Designing a minibinder against a DUF3870 domain-containing protein

The target is a DUF3870 domain-containing protein from Synergistales.

Target sequence: MGENTVFLAAYARLPQDIAAYGLYKSVGVYAEVEVDTGVIIEADVSFYSQVSINMIRAILKGKNIVLDREVILKAFESRYWGGGRKAVITAVKRLFERYDEVMEQLERDPIPDLTDEYRL

Starting binder: QSRSSRWYIVYKLLKEVAKYKDLEEGLKKVEELLKEAKDPDEKEILEKVIEALKEIIESRKSQ

The predicted pose of the binder on its target:
Amino acid sequence: MGENTVFLAAYARLPQDIAAYGLYKSVGVYAEVEVDTGVIIEADVSFYSQVSINMIRAILKGKNIVLDREVILKAFESRYWGGGRKAVITAVKRLFERYDEVMEQLERDPIPDLTDEYRL
Amino acid sequence: QSRSSRWYIVYKLLKEVAKYKDLEEGLKKVEELLKEAKDPDEKEILEKVIEALKEIIESRKSQ
């Protein structure tokens, strides 16, 4: 696990007639991002079907979370026709927003040097 | 600079590049910044961003 990665999660509400709704009221989309480059090095989704999981991973993995937002959304719009499609796309948009929020938070409250942290 | 300050600088560079309609124009802008850079840490950040941009541009050509 690289020290230059961050974990992100974003969620969107599922329609009630989707099987996953019976266990969860939302879909989660997850990413590990290498922050030196913006590359998504790992991705996941809170669905049942491995085929659905693999498709969502395939669209996201290797893409740049800042520079490839349109490419990612177009790929979901053209290739993902499974249940919860609208919710997945919404969650992916929220994942981009989450990255923006995390980066602005880190500007305001930088990670301190560990040596200084232990001095009391 | 703290590690997270470096991460924010990379993020801001990527956001600036995202404003260009053509990524090759964004790449040229970052290359100009590298030519002007004097701080070794800044140069390293710019070089990594340039490399990442070249990879994206190359990837899009293969589709």

Every structure and binding outcome here is a prediction from a modelled interface, not a measurement.

Trial 1 makes the binder edits D22T and R60Q. D22 lies in a loop off the interface, while R60, on helix 3, hydrogen-bonds to the target's L67 backbone and forms a salt bridge with its D68. Relative to the start, the edits weaken the predicted interaction. Q60 only grazes target D68 and V71, so the lost charge pair is the likely cause. The start remains the working design.

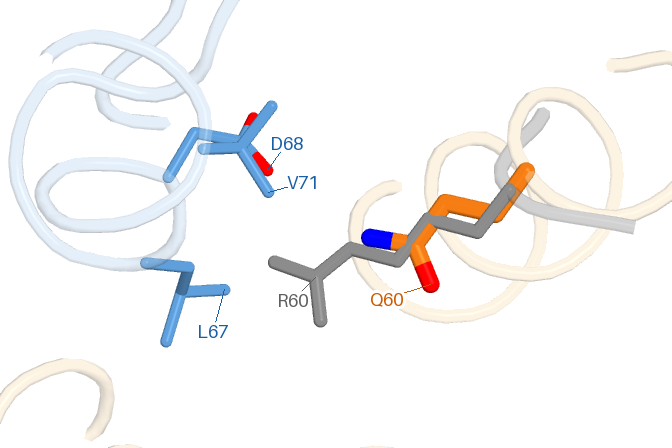
R60Q near target L67, D68 and V71, with the old side chain gray, the new one orange and target residues blue. These views use one predicted model apiece and draw its polar contacts as dashes; the description keeps to bonds found in a majority of the models.

Trial 2 combines S4N, S5M, E51A and S59R. On helix 1, S4 touches target L106, P110 and I111, and S5 brushes P110; the others have no steady partner. The variant gains predicted affinity and becomes the working design. Binder N4 keeps L106 and hydrogen-bonds to the P110 backbone. New salt bridges, from R59 to target D68 and K12 to target E104, plausibly help on this acidic surface.

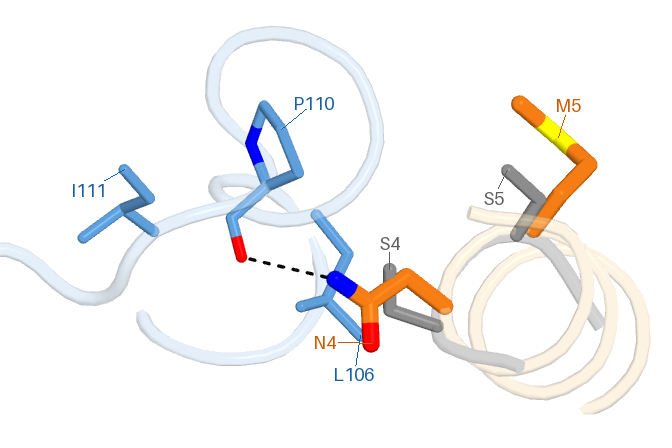
S4N and S5M near target L106, P110 and I111.

Trial 3 makes E47R, L53V and I56T on helix 3. E47 has no steady contact, L53 and I56 meet target L67, and I56 also reaches target N64. Predicted binding improves, and the edits are kept. Both smaller side chains touch less of the target, but R59 now reaches target G62 and K63. The helix may settle differently, though no single edit can be credited.

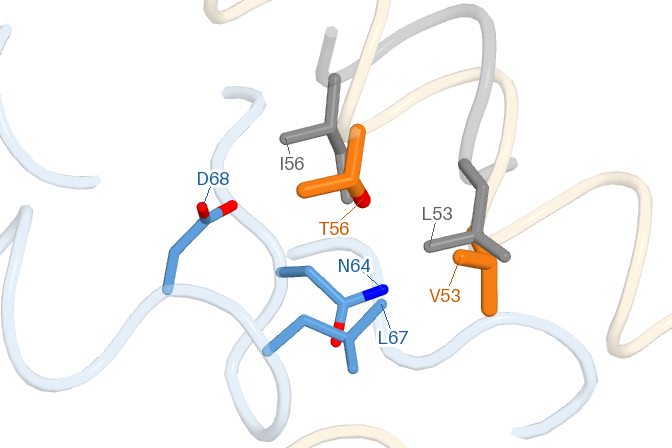
I56T and L53V near target N64, L67 and D68.

Trial 4 makes R3L, N4L and Y8N on helix 1. R3 grazes target N4, binder N4 touches target L106, and Y8 lies against target E104 and E107. Compared with the working design, this binder loses predicted affinity and is dropped. N8 keeps E107 and hydrogen-bonds to the target's M103 backbone, while K12 switches from E104 to E107. Losing the broad aromatic ring may be the cost.

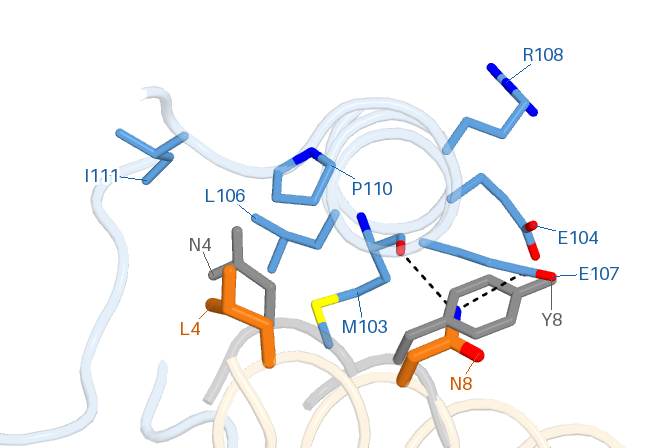
Y8N and N4L near target M103, E104, L106 and E107.

Trial 5 pairs A52I with E58A on helix 3, where A52 touches target T37 and E58 has no steady partner. The edits strengthen the predicted interaction and join the working design. I52 still meets T37, perhaps filling the space better, while W7 gains contact with target D36 and Y8 a hydrogen bond to target E104.

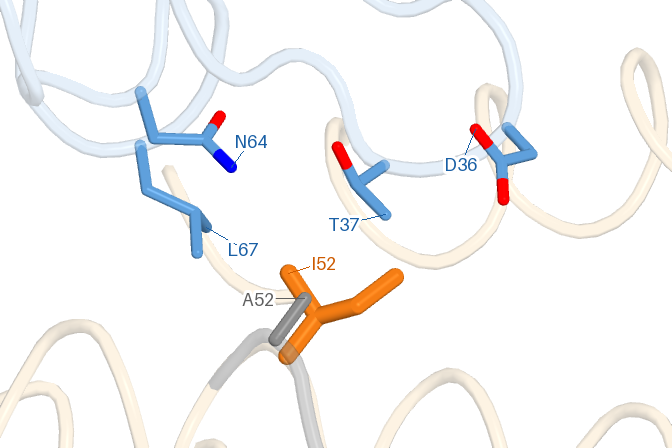
A52I near target D36, T37, N64 and L67.

Trial 6 makes R3W, N4D, L14F and A18P. The first two positions border target N4 and L106; L14 rests on target V66 and L67, and A18 on L67. The variant loses much of its predicted affinity and is discarded. It cannot be placed reliably on the target, so contacts offer no explanation, but proline may disrupt helix 1.

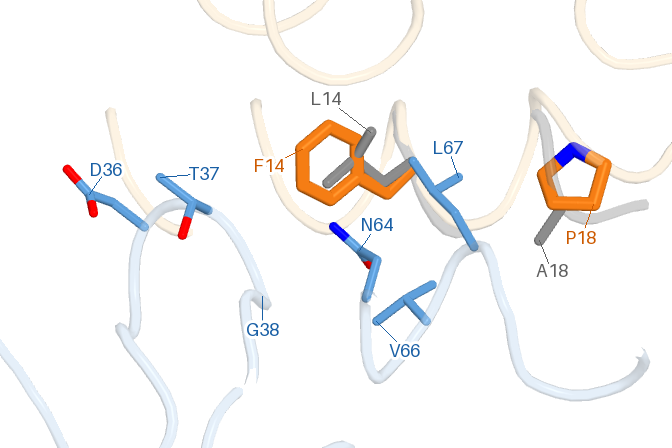
L14F and A18P near target T37, V66 and L67.

Trial 7 makes N4S, M5E, W7D and T56V. W7 spans target N4, V35, D36 and L106, while binder N4, M5 and T56 touch target L106, E107 and L67 respectively. Predicted binding is about unchanged, so the working design stays. D7 keeps V35 and D36 and hydrogen-bonds to target N4, and V56 adds target N64, possibly offsetting the lost ring.

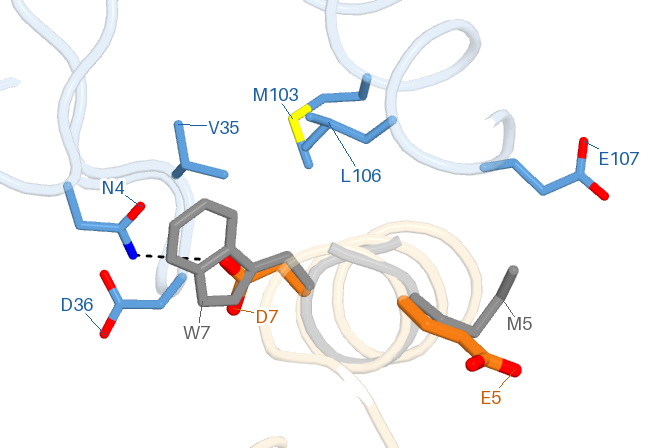
W7D and M5E near target N4, V35, D36 and E107.

Trial 8 combines R3W, Y11Q, L23F and K48L. Y11 nestles against target V66, Y99, D100 and M103, K48 pairs with target D36, and the others make only glancing contact. Compared with the working design, this binder shows a large predicted loss and is dropped. Q11 retains a hydrogen bond to D100 but loses V66, and L48 cannot form a salt bridge. Either could matter.

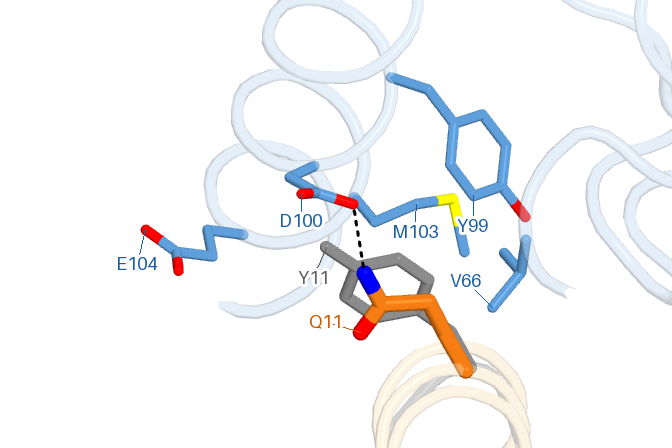
Y11Q near target V66, Y99, D100 and M103.

Trial 9 makes L13T, K19A, E55A and R59T. Of these, only R59 steadily engages the target, at G62. The edits leave the predicted interaction about as strong and are not kept. T59 loses that contact, suggesting it is dispensable here.

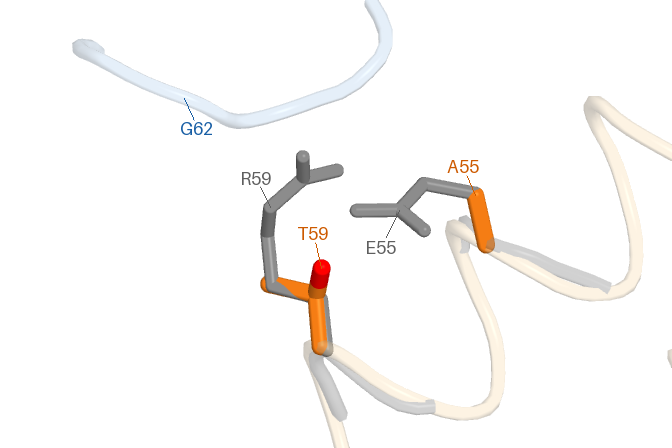
R59T and E55A near target G62.

Trial 10 makes Y8F, V17P, I52L and R60S. Y8 hydrogen-bonds to target E104 and E107, V17 touches target L67, I52 meets target T37, and R60 holds target L67 and D68. The variant's predicted affinity falls steeply, and it is set aside. No dependable bound structure emerges. Proline within helix 1 is a suspect, as is removing the tyrosine hydroxyl or arginine charge.

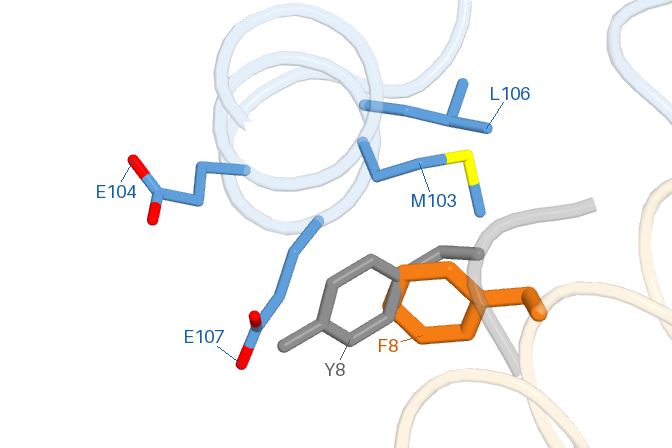
Y8F near target M103, E104, L106 and E107.

Trial 11 combines Y8R, K15Y, I52R and T56Y. K15 lies on target V66 and pairs with target D100; Y8, I52 and T56 touch target E107, T37 and L67 respectively. Predicted binding is greatly reduced, and the working design stays. The binder's placement is too uncertain to interpret, though large residues at 52 and 56 may crowd the interface.

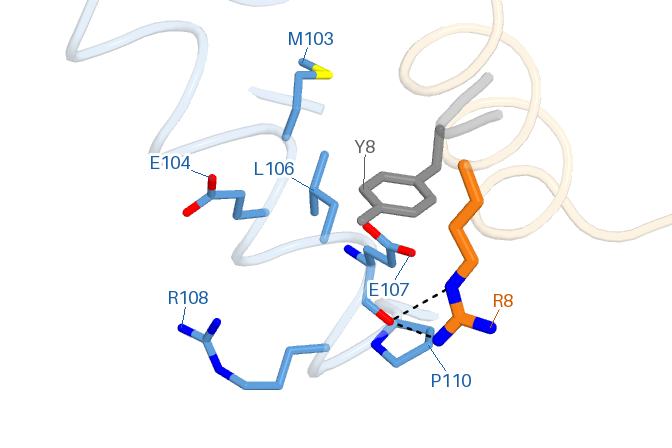
Y8R near target E104, L106 and E107.

Trial 12 makes V10T, Y20A and L46Y. V10 brushes target D36, and the others have no steady partner. Compared with the working design, this binder shows little change in predicted affinity and is not adopted. The new residues remain peripheral, which probably explains the tolerance.

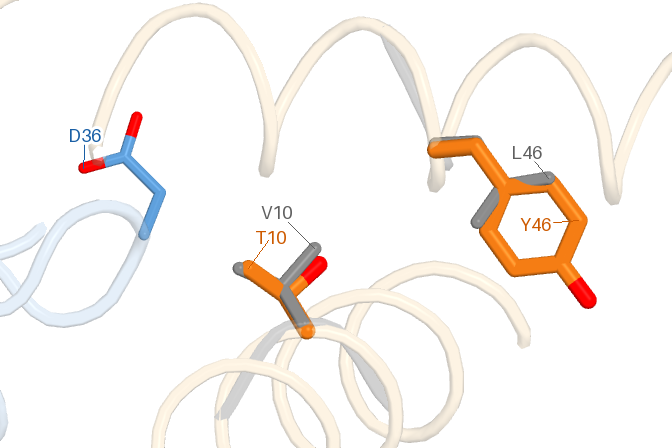
V10T and L46Y with target D36.

Trial 13 makes N4D, L14I, K15E and V17F. Binder N4 touches target L106, L14 and V17 cover target L67, and K15 pairs with target D100 despite lying near target R69. The edits make the predicted interaction far weaker and are discarded. I14 keeps its partners, but D4 disengages, F17 scarcely reaches L67, and E15 faces target D100 and E104. Turning attraction into repulsion probably contributes.

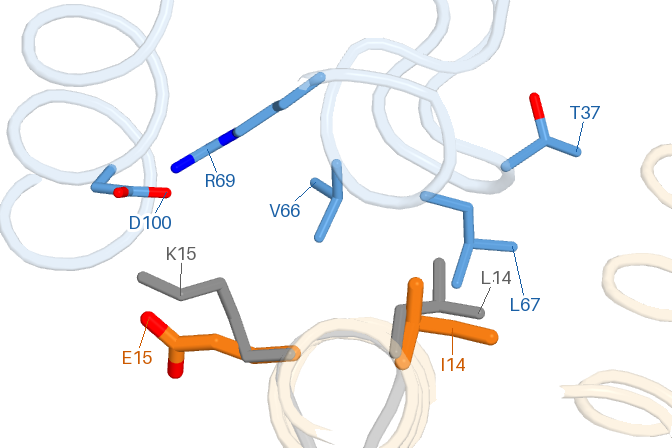
K15E and L14I near target V66, L67, R69 and D100.

Trial 14 combines K15E, R59Q and R60W, replacing partners of target D100, G62 and D68 respectively. The variant loses predicted affinity and is dropped. E15 again sits among acids, and Q59 only skims G62. W60 hydrogen-bonds to D68 and touches target V71, apparently too little to replace the lost salt bridges.

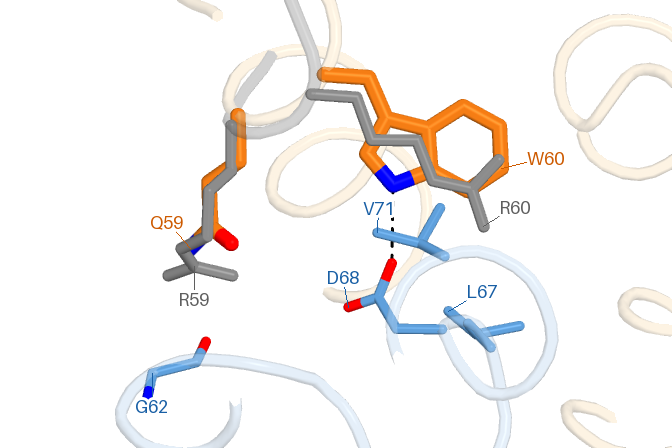
R60W and R59Q near target G62, L67, D68 and V71.

Trial 15 makes M5S, A18E and R60T. M5 touches target E107, A18 sits on target L67, and R60 holds target L67 and D68. Predicted binding is sharply reduced, so the working design stays. The binder shifts, with E18 against target V66 and S5 and T60 hardly engaged. Placing charge on a hydrophobic patch while removing a salt bridge may explain this.

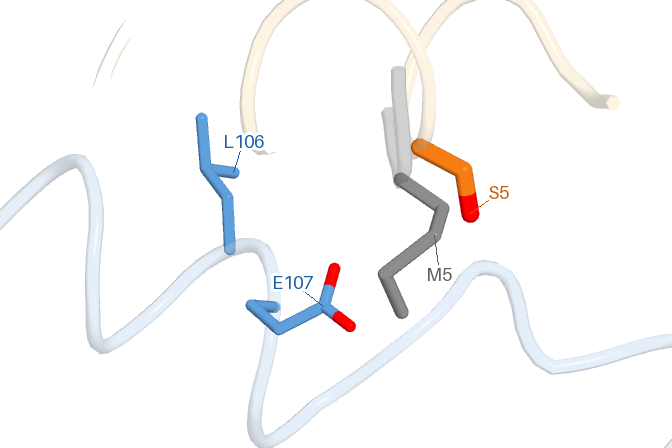
M5S near target L106 and E107.

Trial 16 pairs W7I with K29M. W7 covers target N4, V35, D36 and L106, while K29, on helix 2, has no steady contact. Compared with the working design, this binder shows similar predicted affinity and is not kept. I7 retains V35 and L106, again suggesting that tryptophan is not essential.

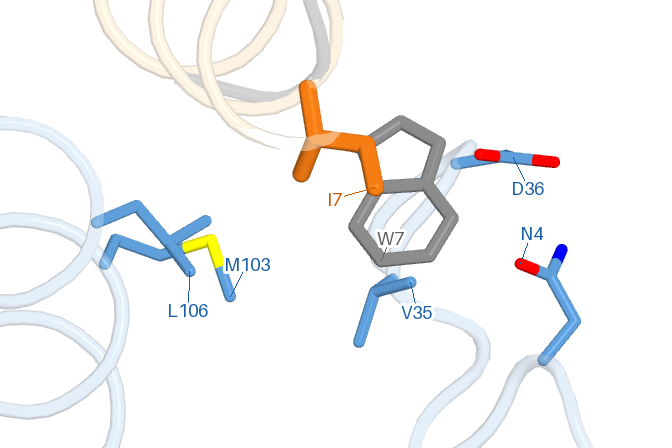
W7I near target N4, V35, D36 and L106.

Trial 17 makes M5V and T56H, at positions touching target E107 and L67 respectively. The edits weaken the predicted interaction and are dropped. H56 adds a hydrogen bond to target D68, but V5 loses E107 and R59 no longer rests against target G62. Histidine may be too bulky here, though its effect is not isolated.

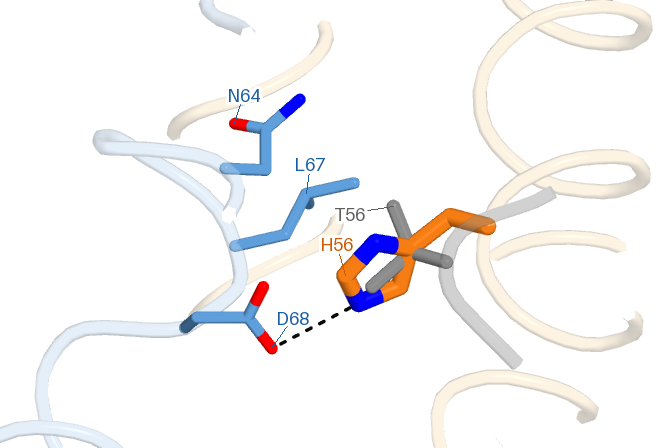
T56H near target N64, L67 and D68.

The best design is the one from trial 5, predicted to bind far better than the start. It carries S4N, S5M, E47R, E51A, A52I, L53V, I56T, E58A and S59R.

Final binder: QSRNMRWYIVYKLLKEVAKYKDLEEGLKKVEELLKEAKDPDEKEILRKVIAIVKETIARRKSQ

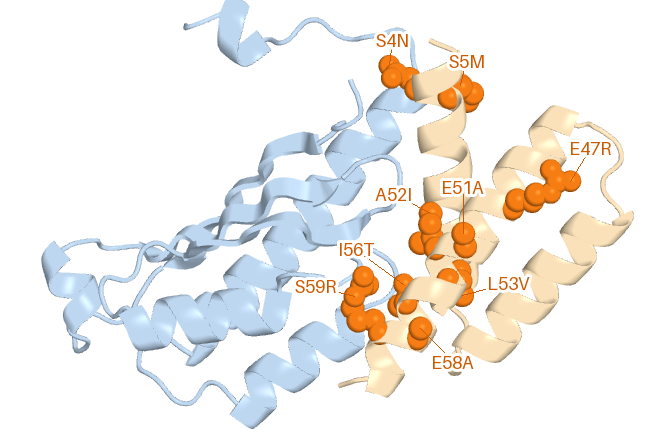
The final complex, with the target pale blue, the binder pale orange and side chains that differ from the start as orange spheres.

The predictions favor a binder whose helices 1 and 3 cover the target's hydrophobic V66 and L67 and offer positive charges to the surrounding acids. Binder L14, V17, A18 and a compact residue at 56 provide the cover, with I52 against target T37. Binder K12, K15, K48 and R60 pair with target E104, D100, D36 and D68 respectively. Tyrosines combine packing with hydrogen bonds, Y8 at target E104 and E107 and Y11 around target D100 and M103. Binder positions 7 and 59 appear more forgiving.

Because the edits come in groups, these preferences are inferences. The predictions argue against acids at binder positions 15 and 18, proline in helix 1, bulky rings at 56, and giving up Y8, Y11 or R60.